User: The target is a DUF6894 domain-containing protein from Microvirga: MPRYYIDVRSHFGRKEDVDGVELPDVATAKTEALRLGENLLEGCAGLSPDYSSQIVIEIVDEELRPVLAIPYAEITKQSQPVS
The starting design is a 94-residue minibinder: SSEMSRIVKELKREARAALERDGSEEVGRRMAAEFKRRLNEALADGLISSYDFEARIEVDLDRGLRVFEFFLMKTLARTGERIMVMMVIERPLN

Computed backbone of the complex, before any changes:
């Protein structure tokens, strides 16, 4: 099963997913990344657009090739906060 | 809610309160150390099997702010579920 890495970029740098996760395909990896990103909405509430607009979840494959990028704005559109 | 979720929520509340009182880099680093200590206790107690925690403290001169970015990825020991948490706090420079 392919391994994907769910990295996070912000204004101040990139946080690499050291372990990654085995998922069957990119579509499933996107779903997982959106699930992981739900807590970002809470932690980034009230931030200036300049900061929040630079937050991106980047999905990377085993060959370290970026296969999908999910900007913060897309996380807010795709994920309704559940709380 | 899980015990781990409650611990993280408490840490976030404590860090925000402390930085609202004193937005210095020293307080930010002390809160980062508190996060790590609590996470190491969670490892020892078997609540999580691994974690990756990073605190970044940087100055945004154009906006006159110090920015505290706390990032946590943790793996719940019982389920193997991965949980991502981020908290960002912006405080005026002195």
């Amino acid at each position: 099963m392919p391994r994907y890495y769910i990295d996070v970029r912000s204004h101040f740098g990139r946080k690499e997913d050291v372990d990654g996760v085995e998922l069957p395909d990119v579509a499933t990896a996107k779903t997982e990344a959106l699930r992981l990103g739900e807590n970002l909405l809470e932690g980034c509430a009230g931030l200036s657009p300049d900061y929040s607009s630079q937050i991106v979840i980047e999905i990377v494959d085993e060959e370290l090739r970026p296969v999908l990028a999910i900007p913060y704005a897309e996380i807010t559109k795709q994920s309704q906060p559940v709380s | 809610s899980s015990e781990m979720s409650r611990i993280v929520k408490e840490l976030k509340r404590e860090a925000r309160a402390a930085l609202e009182r004193d937005g210095s880099e020293e307080v930010g680093r002390r809160m980062a150390a508190e996060f790590k200590r609590r996470l190491n206790e969670a490892l020892a107690d078997g609540l999580i099997s691994s974690y990756d925690f990073e605190a970044r403290i940087e100055v945004d001169l154009d906006r006159g702010l110090r920015v505290f970015e706390f990032f946590l990825m943790k793996t719940l020991a019982r389920t193997g579920e991965r949980i991502m948490v981020m908290m960002v706090i912006e405080r005026p420079l002195n």
How does it sit?

Advisor: Three binder strands form most of the interface. Binder Phe71, Met73, Met84 and Met86 cover a hydrophobic patch made of target Val8, Leu36 and Leu40. Other binder residues meet the target loop carrying Phe12, Lys15 and Asp17. All structures and effects on binding here are a prediction model's presumably reasonable guesses, not measurements.

User: Binder Glu58 packs against target Phe12, and binder Val85 grazes target Asn39. What does Glu58→Leu/Val85→Pro do?

Advisor: It brings a large predicted loss, and no reliable pose emerges. Proline may disrupt the third strand, but either edit could be responsible.

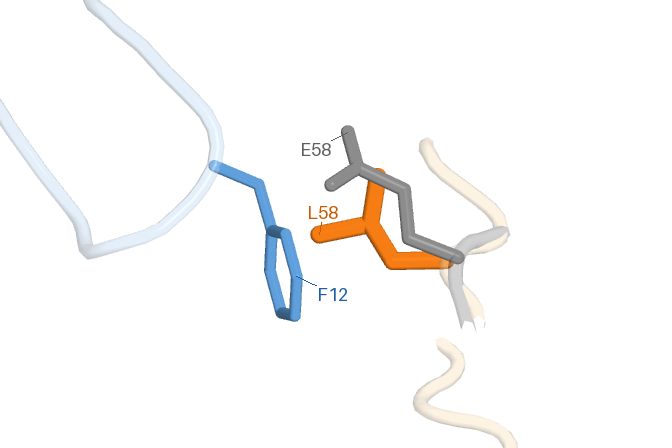
Glu58→Leu near Phe12, with the variant overlaid on the earlier pose (old side chain gray, new orange, target residues blue). In every panel, a dashed line is a polar contact in that particular model; a bond that most other predictions lack is treated as absent in the text.

User: And Asp52→Gln, where the first strand forms a salt bridge with target Lys15?

Advisor: This variant outperforms the start in silico and becomes the incumbent. Gln52 hydrogen-bonds to the backbone of target Glu16 and Val18 and packs against Asp17 and Val18. A longer, neutral amide probably suits this acidic stretch, although binder Met84 loses a backbone hydrogen bond to target Asn39.

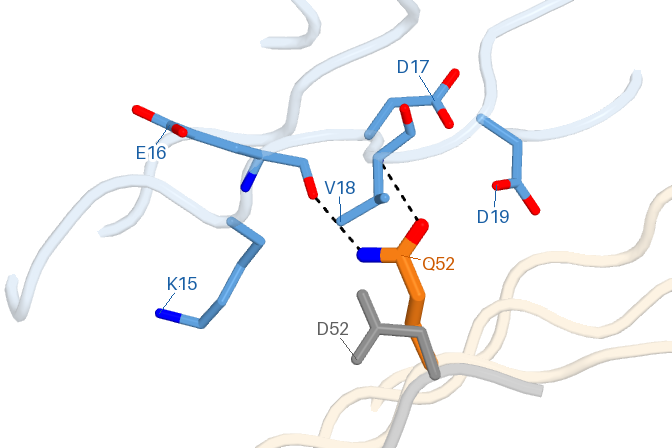
Asp52→Gln beside target Lys15 through Asp19.

User: What about Leu61→Pro, in a binder loop without steady target contact?

Advisor: The prediction is essentially unchanged, so the incumbent stays. Proline makes no lasting contact either, and the loop seems to accommodate it.

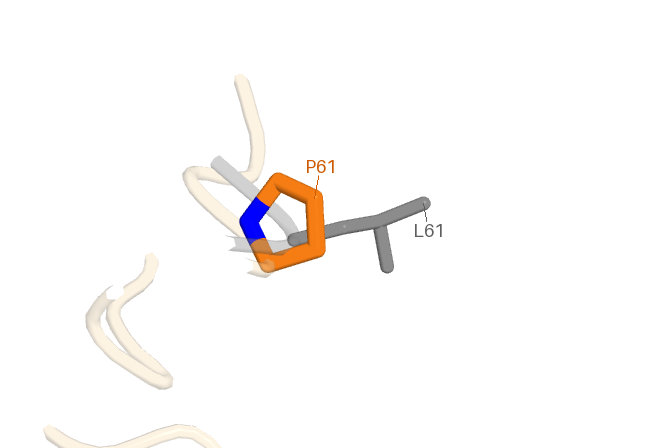
Leu61→Pro, with no target residue nearby.

User: On the second strand, Val67 packs against target Phe12 and Tyr51, while Glu69 hydrogen-bonds to target Ser10 and pairs with Lys15. How does Val67→Ala/Glu69→Met fare?

Advisor: It underperforms the incumbent in silico. Ala67 hardly reaches Tyr51, and Met69 rests against target His11 and Phe12. Reduced aromatic packing, lost polar bonds or both could explain it.

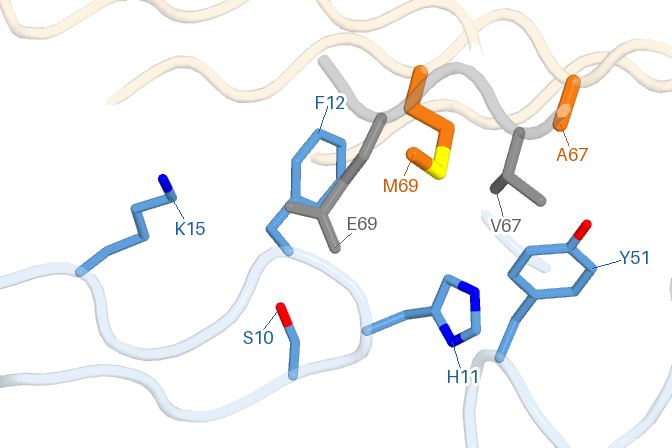
Val67→Ala/Glu69→Met among target Ser10, His11, Phe12, Lys15 and Tyr51.

User: Ala33, on the second helix, has no regular target partner. Does Ala33→Glu matter?

Advisor: The outcome is a predicted tie, and the edit is not kept. Glu33 also stays clear of the target.

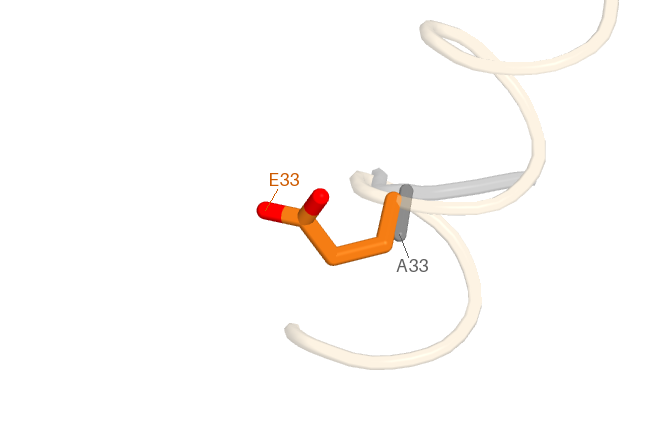
Ala33→Glu, with no target residue in range.

User: What about Glu69→Val alone, at the partner of target Ser10 and Lys15?

Advisor: The predicted loss is large. Val69 packs against target Phe12 but offers neither hydrogen bond nor salt bridge, which suggests that hydrophobic contact cannot replace the carboxylate here.

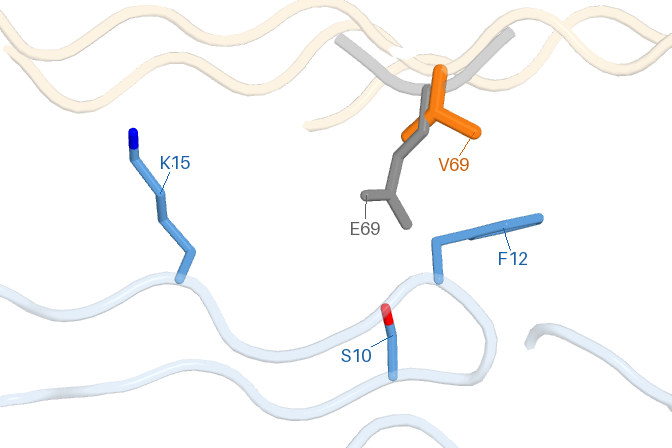
Glu69→Val near target Ser10, Phe12 and Lys15.

User: Arg82, on the third strand, forms a salt bridge with target Asp17 and hydrogen bonds to Gly20's backbone and, through a backbone group, to Arg35. What if it changes together with Glu69, in Glu69→Asn/Arg82→Leu?

Advisor: The variant underperforms badly in silico and finds no dependable pose. Removing two salt bridge partners is a plausible cause, though their shares cannot be separated.

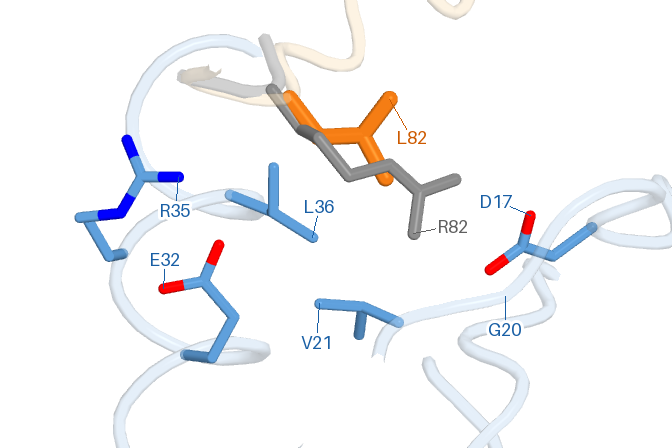
Arg82→Leu overlaid on the earlier pose, near target Asp17, Gly20, Arg35 and Leu36.

User: How does Glu58→Thr do, at the first strand's contact with target Phe12?

Advisor: A large predicted loss follows. Thr58 has no steady contact, the pose shifts, and binder Gln52 stops packing against target Asp17 and Val18. Glutamate may help hold the binder in register.

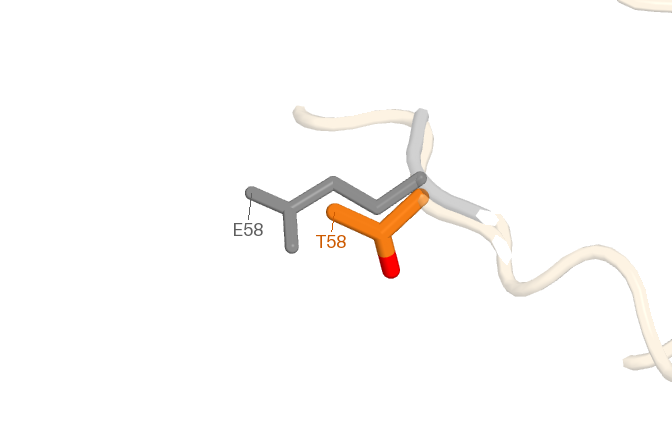
Glu58→Thr, with the old binder overlaid on the new pose and no target residue nearby.

User: Phe71, on the second strand, lies against target Val8 and Lys15. What happens with Phe71→Gln?

Advisor: It falls far behind the incumbent in silico. Gln71 keeps Lys15 but loses Val8, and binder Glu69 loses its salt bridge. The ring probably covers the hydrophobic patch in a way an amide cannot.

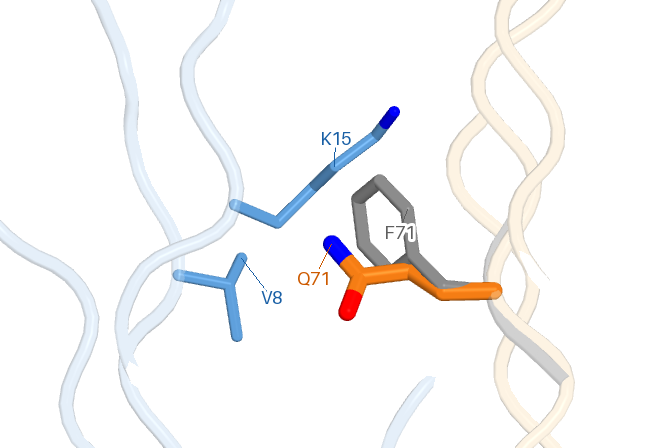
Phe71→Gln beside target Val8 and Lys15.

User: And Glu58→Lys, reversing the charge next to target Phe12?

Advisor: That is a predicted loss. Lys58 makes no lasting contact and the binder docks differently, so a long side chain is apparently not enough.

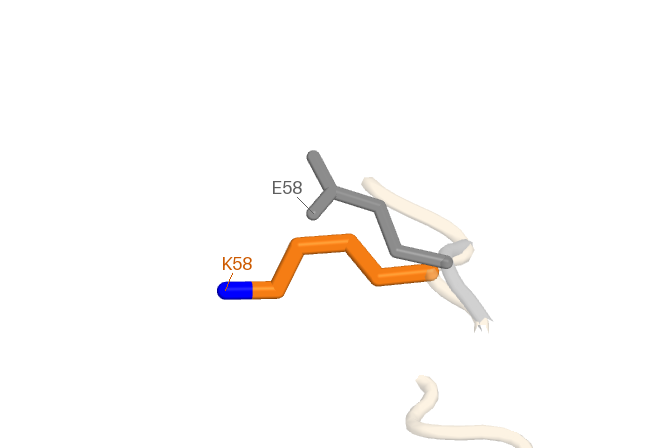
Glu58→Lys, with the old binder overlaid on the new pose and no target residue nearby.

User: What of Arg82→Tyr, at the residue bonded to target Asp17, Gly20 and Arg35?

Advisor: It underperforms by a wide margin in silico. Tyr82 hydrogen-bonds to Asp17 and packs against it and target Leu36, but the salt bridge and both backbone bonds disappear. Arginine's charge and multiple donors likely suit this site better.

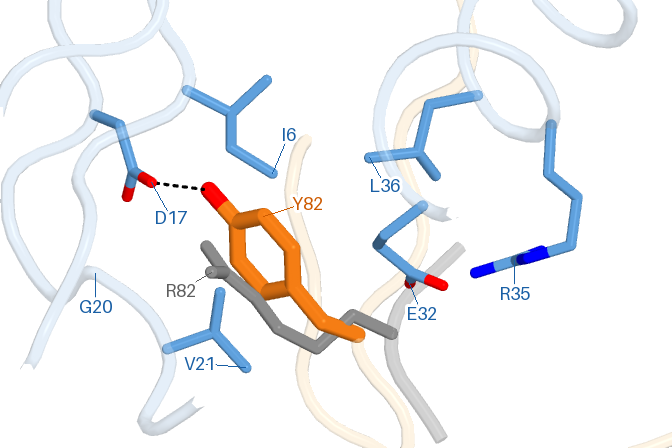
Arg82→Tyr near target Asp17, Gly20, Arg35 and Leu36.

User: Gln52 grips target Glu16 through Val18, and Val67 touches target Phe12 and Tyr51. How about Gln52→Asp/Val67→Thr?

Advisor: The pair gives a large predicted loss. Asp52 returns to target Lys15, while Thr67 only brushes Tyr51. Asp52 alone would restore the starting design, a smaller step back, so a polar residue at 67 probably adds to the cost.

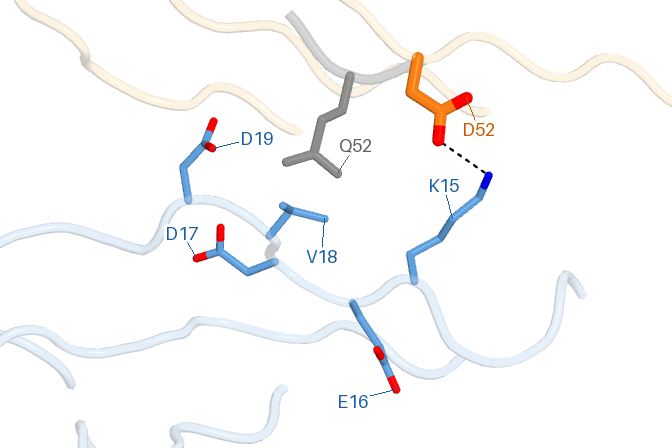
Gln52→Asp beside target Lys15 through Asp19.

User: And Gln52→Ala alone, at that contact with target Glu16 through Val18?

Advisor: Here the predicted loss is steep. Ala52 has no steady partner and the pose changes, suggesting that glutamine's backbone bonds anchor this edge.

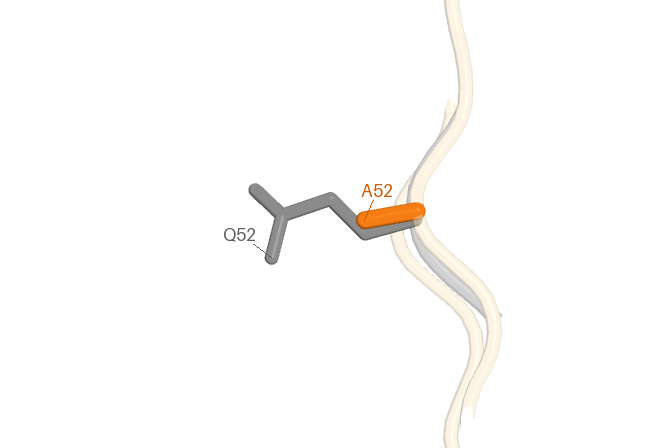
Gln52→Ala, with the old binder overlaid on the new pose and no target residue nearby.

User: In the incumbent, Val85 just skims target Leu40. What does Val85→Pro do by itself?

Advisor: It underperforms in silico. Pro85 grazes target Asn39, and binder Val88 and Glu90 gain contacts, so the interface does not explain the result. Proline lacks a backbone NH and may strain the strand.

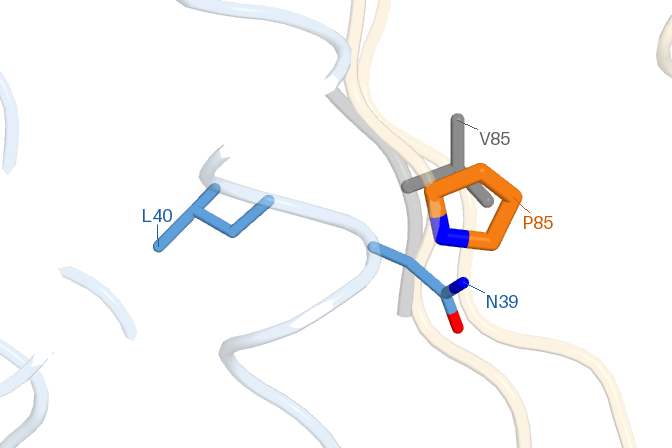
Val85→Pro near target Asn39 and Leu40.

User: What about Glu58→Trp, where glutamate packs against target Phe12?

Advisor: The result is a predicted loss. Trp58 finds no stable contact and the pose differs. With threonine, lysine and tryptophan all altering the pose, glutamate's particular shape and charge seem to matter.

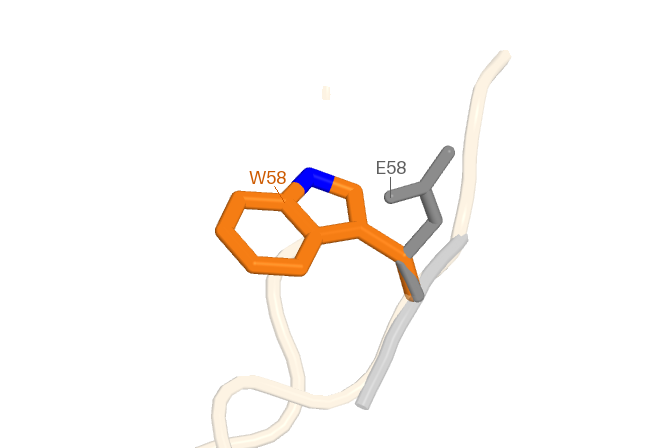
Glu58→Trp, with the old binder overlaid on the new pose and no target residue nearby.

User: Glu54 lightly touches target Arg14, Lys15 and Glu16, and Glu69 bonds to target Ser10 and Lys15. How does Glu54→His/Glu69→Thr compare?

Advisor: It underperforms heavily in silico. The pose changes, and neither new residue holds a contact. Losing two acids near Lys15 may be why, though neither edit is tested alone.

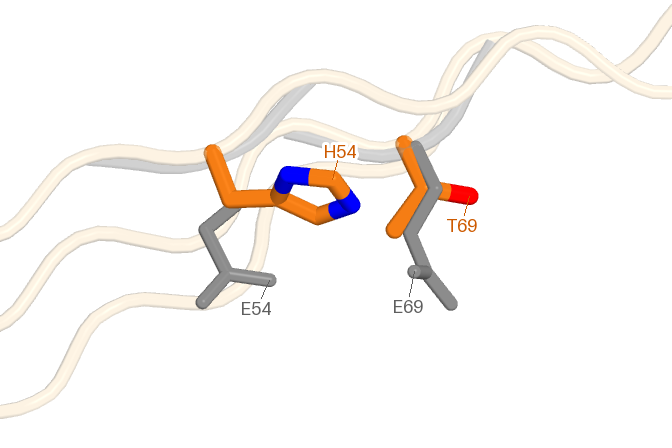
Glu54→His/Glu69→Thr, with the old binder overlaid on the new pose and no target residue nearby.

User: And Gln52→Trp, at the residue hydrogen-bonded to the backbone of target Glu16 and Val18?

Advisor: The swap brings a predicted loss. Trp52 packs along target Lys15, Glu16 and Asp17 without those bonds. Bulk appears to be a poor substitute for the amide.

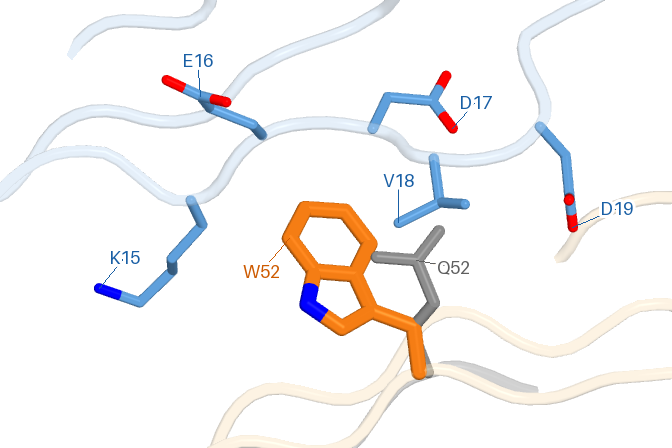
Gln52→Trp beside target Lys15 through Asp19.

User: Arg56 packs against target Phe12, hydrogen-bonds to its backbone and sits near the like-charged Lys15. What does Arg56→Leu do?

Advisor: It comes out about level in silico, so the incumbent stands. Leu56 keeps the Phe12 packing, and relief of repulsion may offset the lost hydrogen bond.

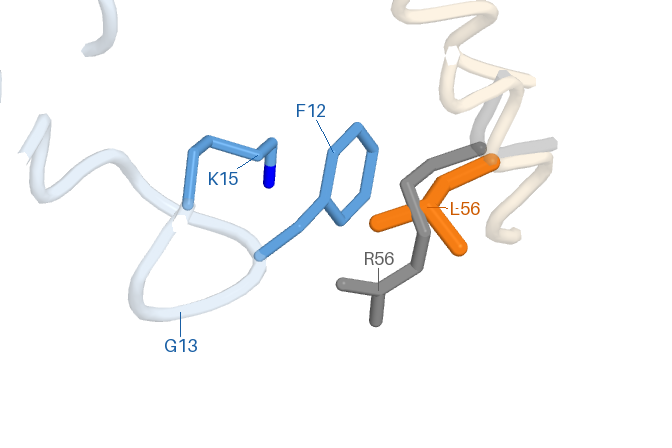
Arg56→Leu near target Phe12, Gly13 and Lys15.

User: Arg13 and Val27, on the binder's first and second helices, have no steady target contacts. What about Arg13→Asp/Val27→Gly?

Advisor: This is a large predicted gain, and the variant becomes the incumbent. Neither new residue holds a target contact, but binder Val8 now packs against target Asn39 and Glu42, and binder Lys9 against Glu42. Binder Arg56 no longer crowds target Lys15. The first helix may settle closer, though the contacts do not show how, or which edit is responsible.

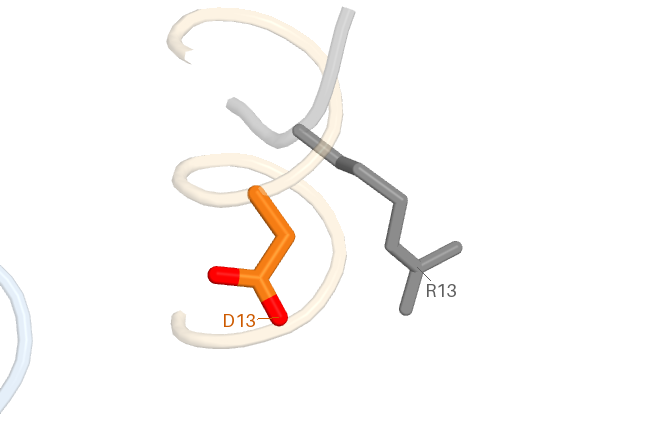
Arg13→Asp, with no target residue nearby.

User: Which design is best overall?

Advisor: That one, carrying Arg13→Asp/Val27→Gly/Asp52→Gln. It far outperforms the start in silico, with a confidently predicted interface.
Its sequence is: SSEMSRIVKELKDEARAALERDGSEEGGRRMAAEFKRRLNEALADGLISSYQFEARIEVDLDRGLRVFEFFLMKTLARTGERIMVMMVIERPLN

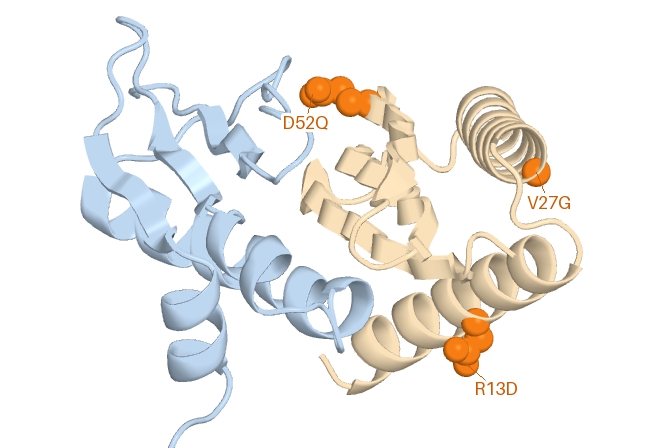
The final complex, with the target pale blue, the binder pale orange and side chains that differ from the start as orange spheres.

User: What does this target want from a binder?

Advisor: The predictions favor a hydrophobic center with specific polar partners around it. Binder Phe71 covers target Val8, alongside Met73, Met84 and Met86 on the Val8, Leu36 and Leu40 patch, although the methionines are untested. Binder Val67 supplies nonpolar packing against target Phe12 and Tyr51, with support only from paired edits.

Around that center, they favor binder Gln52 for the backbone of target Glu16 and Val18, Glu69 for target Ser10 and Lys15, Arg82 for target Asp17 and Gly20, and Glu58 beside target His11 and Phe12. Binder position 56 accepts arginine or leucine. Asp13 and Gly27 are favored as a pair, with the first helix lying against target Asn39 and Glu42.

They disfavor trading those polar partners for hydrophobic bulk or short side chains, replacing Phe71 with an amide, and putting proline into the third strand at position 85.